Student: The target is an acyltransferase domain-containing protein from Streptomyces.

Target sequence: MAVKLLDDNGPFAQRLQECRQALQPFVDWDLFAVLRGEPGQPDFNRVDVVQPTLWAVMVSLAAQWHAAGIHPAAVIGHSQGEIAAATVSGALTLSDGARVVALRSQLIAHIAGNGGMTSVALPRHQAETIATDLGLDIAAVNSPASTVLSGPAHALDQLATWCEEHQTRFRRVPVDYASHSSHVET

Starting binder: SETILEKLQKILKALFEFVRKNAPSLDDEELFSKGYEFFKEEAKKNGLTFDNEELIESMVSFVMAIFR

Predicted complex (target, then binder):
Amino acid sequence: MAVKLLDDNGPFAQRLQECRQALQPFVDWDLFAVLRGEPGQPDFNRVDVVQPTLWAVMVSLAAQWHAAGIHPAAVIGHSQGEIAAATVSGALTLSDGARVVALRSQLIAHIAGNGGMTSVALPRHQAETIATDLGLDIAAVNSPASTVLSGPAHALDQLATWCEEHQTRFRRVPVDYASHSSHVET
Amino acid sequence: SETILEKLQKILKALFEFVRKNAPSLDDEELFSKGYEFFKEEAKKNGLTFDNEELIESMVSFVMAIFR
């Protein structure tokens, strides 16, 4: 059953092939090769590989569930989940969803070498307001109540000051956060 | 011998059924927390480790959005 997934014409396989084609202009690796574990592909856990790969799988699962009569009541997500949710809802075309997830994950990988990240105990919409004010970006949404902001150290220092003034919990994230498992430091 | 795709499909199918069963009886915070732990255990059973906790949270949030 599971072995047929890439070779059948079902809703999952068809959407996954469409996602592969949509990603192709923005990545230098092959979605199917990564999913098969073929040699010569980048490490699946690399942030700019794993995030577009999970986007593609989630969008394809939604197509399969839709064909089975299961439809979302609302579209809510964070980080790559939000991009997948927006793609599934039709707020993003497949091509635009692929572009956003690929370029965003590539930016996260780049920033991890040249900037920092701070996790804040705020829902996405509140974090977006602060990010805009301070010149930071949303790097990830950890949960409905926790968001990761990224940017230069001086802007993250301003964020830390804002959080202290507003009694909002925050933690600096190690500079290599995007490239491996990170535990939020106290 | 199992591909990354096969592993991901097993994990996400299991998470989908977990969330489907529990969504009517749990609030969002409980469902997210239990879904997170369920996904982590299911990934481990299938030989995948997700080092980035935000990725686990993203997938749980996405599946929850289908039922909320």

Tutor: All structures and binding outcomes here come from computed predictions, not measurements.

Student: What does D51K do? The binder's Asp51 sits in a loop and only grazes the target's Ser182.

Tutor: Predicted affinity is about the same, so the starting design remains the reference, the best so far on which each mutant is built. Lys51 finds no steady partner, although the binder's Thr3 and Glu6 add contacts with target Ala2. Reversing the charge probably matters little because this side chain is hardly engaged.

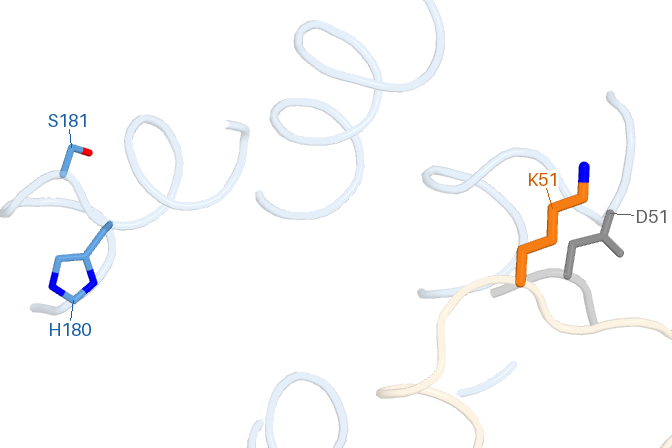
D51K is shown near target His180 and Ser181, with the old side chain gray, the new one orange and target residues blue. Dashes in these pictures mark polar contacts in a single prediction; the text follows the consensus of the predictions, so the two can differ.

Student: And A65S? Ala65, in the binder's helix 3, brushes target Pro72, Ala73, Ala74 and Ile76.

Tutor: This mutant is a comparable predicted binder and is not kept. Ser65 skims the same stretch plus Val75, and its hydroxyl seems to find no useful partner.

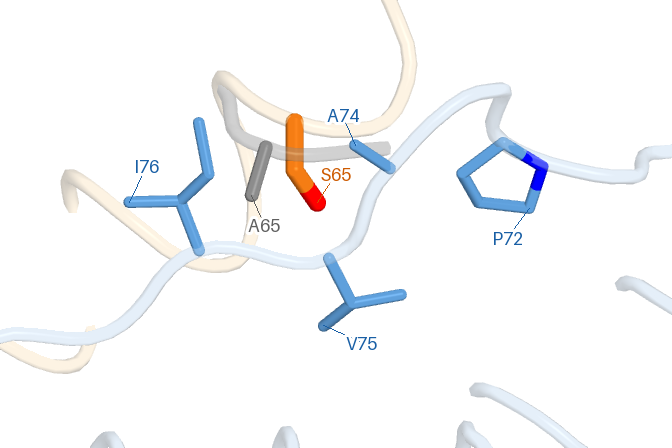
A65S appears beside target Pro72, Ala74, Val75 and Ile76.

Student: In helix 1, the binder's Glu6 rests against target Ala2. What happens with E6D?

Tutor: Predicted affinity hardly moves, and the reference stays. Asp6 still reaches Ala2 with the same charge, so the extra length appears unnecessary.

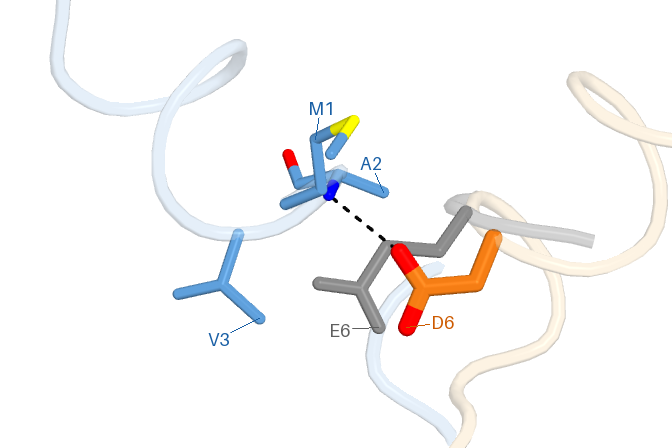
E6D is drawn with target Met1, Ala2 and Val3.

Student: What about D51Q, at the loop aspartate that lightly touches target Ser182?

Tutor: It is neither a better nor a poorer predicted binder, so Asp51 remains. Gln51 just brushes target Asn45, and the binder's Gln9 leaves target Leu5. Negative, positive and neutral residues fare alike, suggesting that charge matters little here.

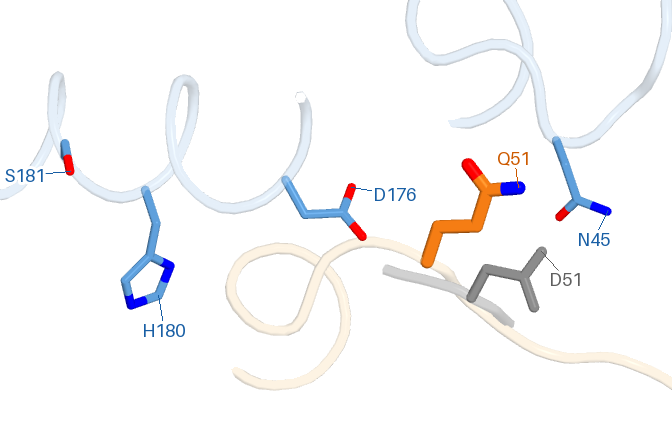
D51Q is shown with target Asn45, Asp176, His180 and Ser181.

Student: E57D shortens a helix 3 glutamate that has marginal contact with target His78. How does it fare?

Tutor: Predicted affinity is essentially unchanged, and the swap is dropped. Asp57 has no stable contact, and the binder's Gln9 again parts from target Leu5. Neither contact seems to contribute much.

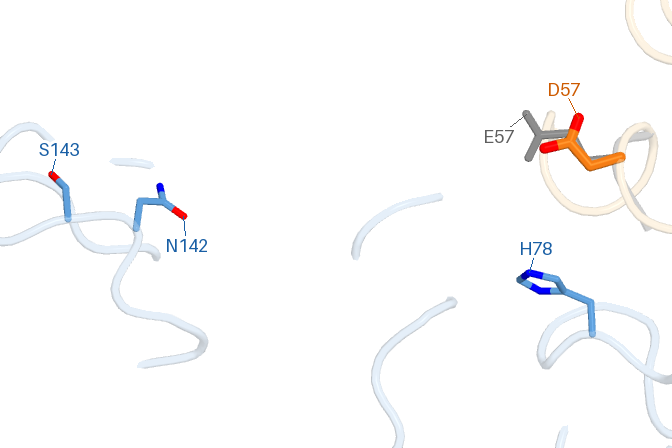
E57D appears with target His78, Asn142 and Ser143.

Student: The binder's Leu5, in helix 1, nestles against target Leu6, Phe12 and Leu35, and its backbone hydrogen-bonds to that of Leu35. What does L5V do?

Tutor: It makes a poorer predicted binder, so the leucine stays. The mutant cannot be placed reliably on the target, leaving its contacts unknown. Plausibly, valine is too short to fill this hydrophobic patch, and its branching next to the backbone suits a helix less well.

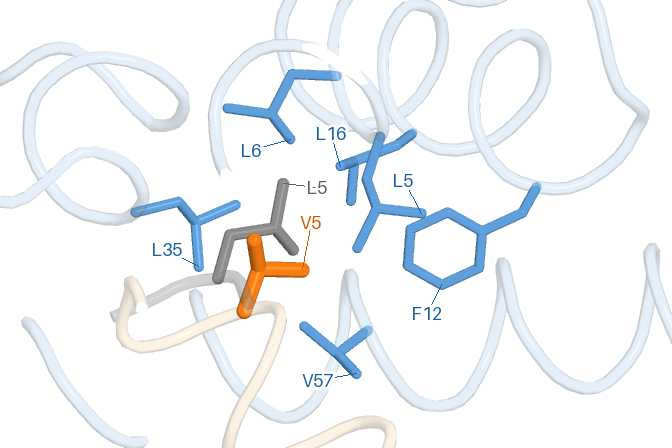
The binder's L5V swap is shown among target Leu5, Leu6, Phe12, Leu16, Leu35 and Val57.

Student: How about N52R? Asn52, in the binder's loop, only skims target Ser181.

Tutor: Predicted affinity is higher, and this mutant becomes the reference. Arg52 lies against target Val47, and the binder's Leu48 settles onto target Phe44, while its Gln9 loses target Leu5. Arginine's long hydrocarbon stem can cover a nonpolar surface beyond asparagine's reach, which may help seat the loop.

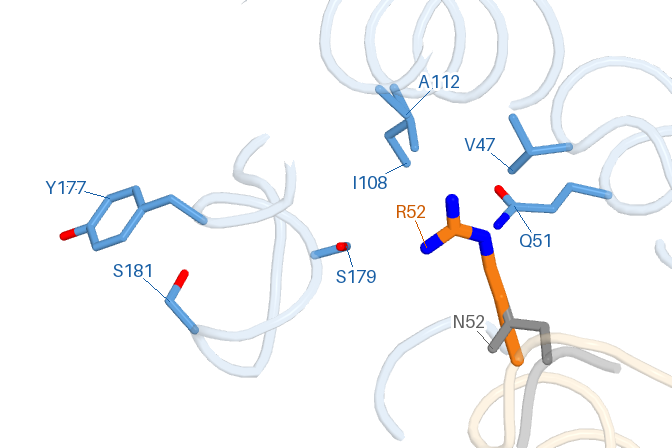
N52R is drawn with target residues including Val47, Gln51, Ile108 and Ser181.

Student: With Arg52 in place, what comes of S25G? The binder's Ser25, in helix 1, has no steady contact with the target.

Tutor: The mutant is a similar predicted binder and is set aside. Gly25 has no partner either. Elsewhere, the binder's Glu54 meets target Ser79 and its Ser58 hydrogen-bonds to the backbone of target His78, while Arg52 leaves target Val47. These shifts may cancel, or the Val47 contact may not fully explain arginine's benefit.

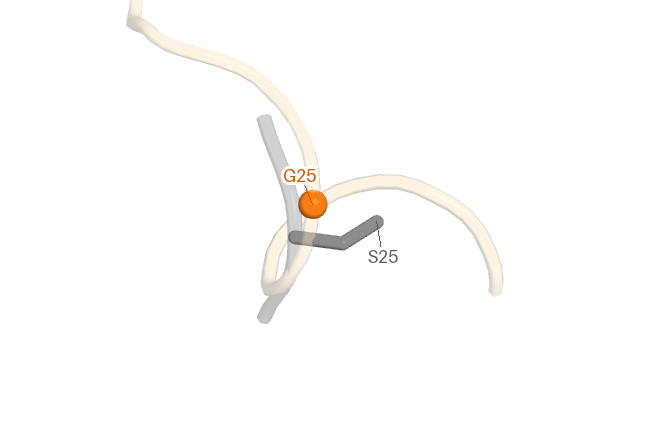
S25G is shown with no target residue near enough to draw.

Student: The loop's Leu48 now leans on target Phe44. What does L48F give?

Tutor: Lower predicted affinity, so Leu48 is retained. Phe48 still meets Phe44, but the binder's Phe50 loses that same ring, and its Leu55 loses target Val50. The bulkier, stiffer side chain probably disturbs its neighbours' packing.

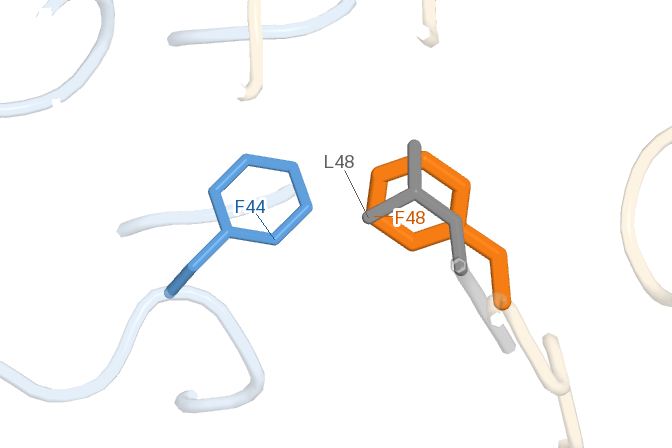
L48F appears beside target Phe44.

Student: And I4V? The binder's Ile4, in helix 1, touches target Leu35 and Phe44 and shares a backbone hydrogen bond with Leu35.

Tutor: This mutant is a poorer predicted binder, and the reference stands. Val4 keeps both partners and the hydrogen bond, so the contacts do not explain the drop. Being one carbon smaller, it may fill the space less snugly.

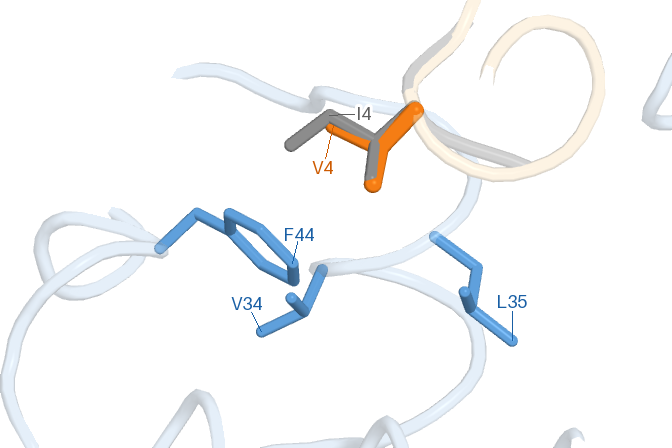
I4V is drawn with target Val34, Leu35 and Phe44.

Student: S61D puts a charge in helix 3, where Ser61 grazes target His78. What follows?

Tutor: Predicted affinity stays level, and the swap is not carried forward. Asp61 does hydrogen-bond to His78, but that may only repay the cost of taking water away from a charged group.

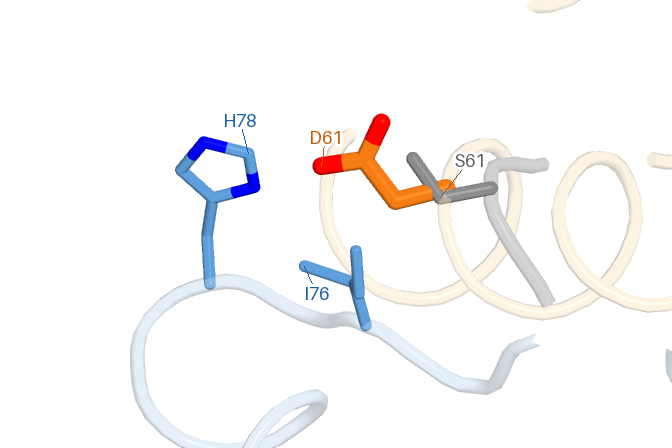
S61D is shown near target Ile76 and His78.

Student: Further along helix 3, Ile66 sits against target Trp65. How does I66Q turn out?

Tutor: It is a better predicted binder, and Gln66 joins Arg52 in the reference. Gln66 keeps Trp65 and also reaches target Pro72, while the binder's Phe16 regains a contact with target Ile70 that it has in the starting design. Glutamine's flexible stem may lie along the ring while its polar tip stays in water.

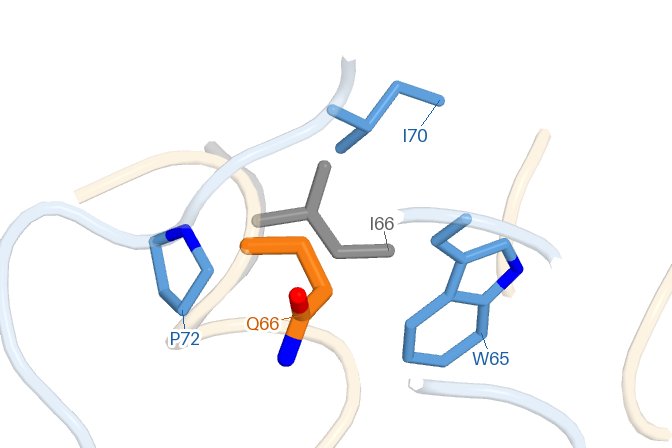
I66Q appears with target Trp65, Ile70 and Pro72.

Student: What about L55E? Leu55, in the same helix, contacts target Val50, Gln51, Leu54 and Gln80.

Tutor: Predicted affinity comes out higher, so the reference takes on Glu55 too. It gives up Gln80 but still lies against target Val50, Gln51 and Leu54, and adds a hydrogen bond to Gln51. The binder's Asp51 also gains a backbone hydrogen bond to target Asn45. Glutamate's stem likely preserves much of leucine's packing, while its carboxylate offers the target's amide a polar partner.

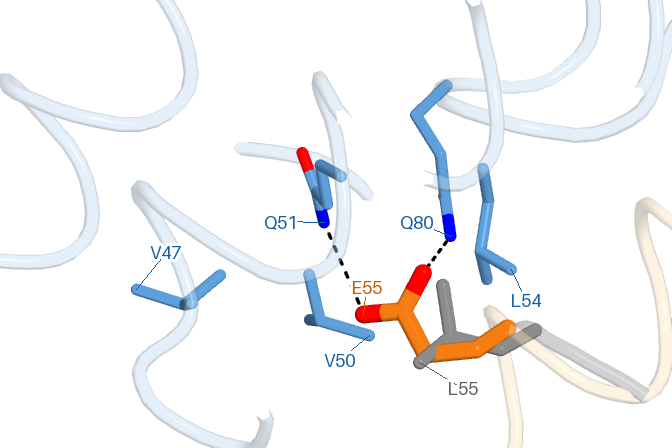
L55E is shown among target Val47, Val50, Gln51, Leu54 and Gln80.

Student: L48W changes the loop leucine that rests on target Phe44. What is the result?

Tutor: A poorer predicted binder, which is not kept. Trp48 stays on Phe44, but the binder's Thr49 and Asp51 lose their backbone hydrogen bonds to target Asn45, and its Phe50 leaves target Leu54. Arg52 gains contacts with target Asn45 and Val50, and Glu55 with target Gln80, apparently without compensating. As with phenylalanine, a large ring seems to unsettle the loop.

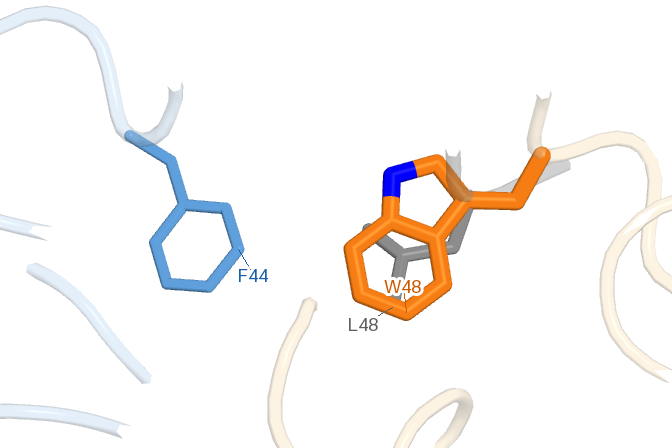
L48W is drawn next to target Phe44.

Student: How does E6D behave in the current reference, where helix 1's Glu6 still touches target Ala2?

Tutor: Again, predicted affinity is much the same, and Glu6 stays. This time Asp6 has no steady contact, and the binder's Met59 loses target Met58. The Ala2 contact therefore looks dispensable.

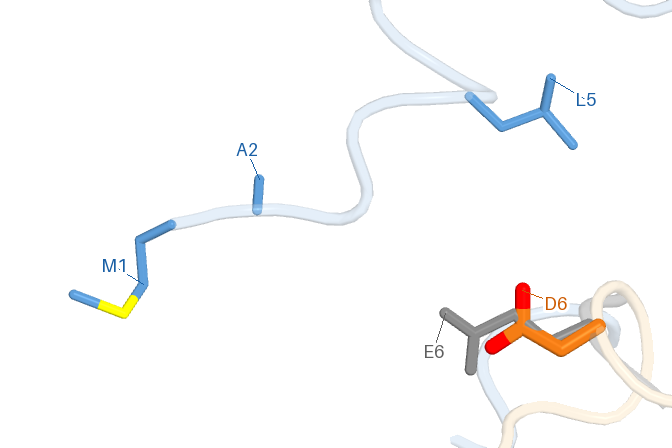
E6D appears near target Met1, Ala2 and Leu5.

Student: Glu54, in the binder's helix 3, makes glancing contact with target Ser79, Gln80 and Ser179. What does E54V do?

Tutor: It leaves predicted affinity about where it is, with no change of reference. Val54 only brushes target Gln51, Ser79 and Gln80, while the binder's Arg52 hydrogen-bonds to the backbone of target Asn45. These polar surroundings probably offer valine little hydrophobic surface.

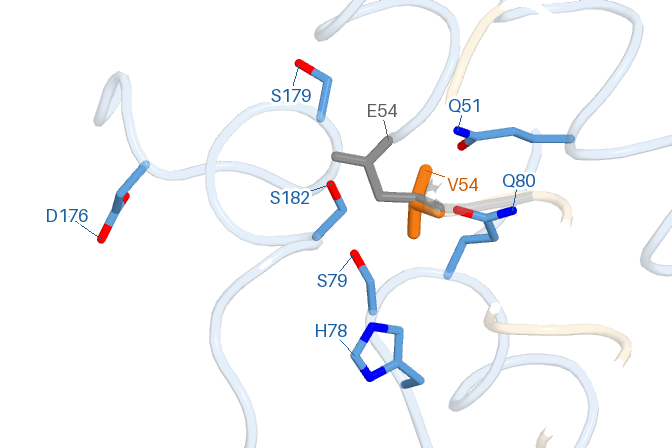
E54V is shown with target residues including Gln51, Ser79, Gln80 and Ser179.

Student: And S58G, where helix 3's Ser58 lies against target Gln80?

Tutor: The mutant is a roughly equal predicted binder, so Ser58 remains. Gly58 skims target Met58, His78, Gln80 and Gly81. The binder's Asp51 loses its hold on target Asn45, but its Glu54 moves onto Gln80, perhaps offsetting the losses.

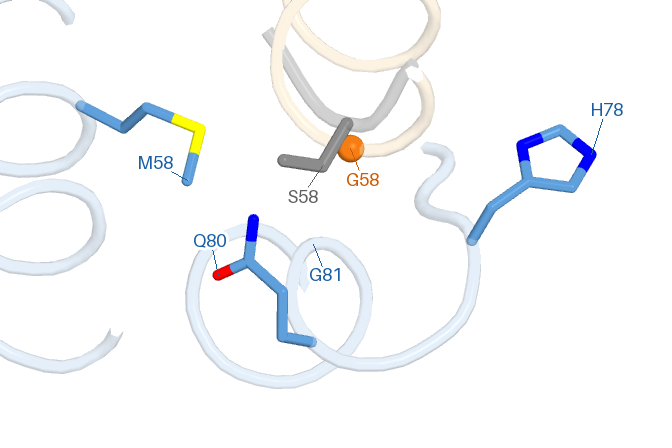
S58G is drawn with target Met58, His78, Gln80 and Gly81.

Student: Which design is best overall?

Tutor: The one carrying N52R+L55E+I66Q, a far better predicted binder than the start, with a confidently modelled interface.

Final binder: SETILEKLQKILKALFEFVRKNAPSLDDEELFSKGYEFFKEEAKKNGLTFDREEEIESMVSFVMAQFR

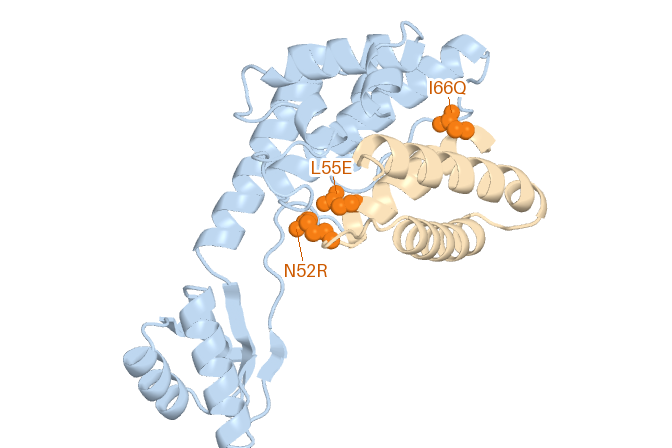
The whole final complex shows the target in pale blue and the binder in pale orange, with the N52R+L55E+I66Q side chains as orange spheres.

Student: So what does this target want from a binder?

Tutor: The predictions favor a hydrophobic core bordered by long polar side chains. In helix 1, they favor Ile4 and Leu5 against the target's Leu6, Phe12, Leu35 and Phe44. The binder's Leu8, Leu12, Phe16, Phe50, Met59 and Phe62 cover more nonpolar surface, including target Leu54, Met58, Leu61 and Trp65, though no swap tests them.

Around that core, they favor side chains with a stem that packs and a polar tip: Arg52 by target Val47, Glu55 hydrogen-bonded to target Gln51, and Gln66 on target Trp65. The swaps tried at binder positions 6, 25, 51, 54, 57, 58, 61 and 65 make little difference, even when a hydrogen bond appears.

To preserve predicted affinity, avoid shrinking binder position 4 or 5 to valine, and keep leucine rather than a large aromatic ring at position 48, beside target Phe44.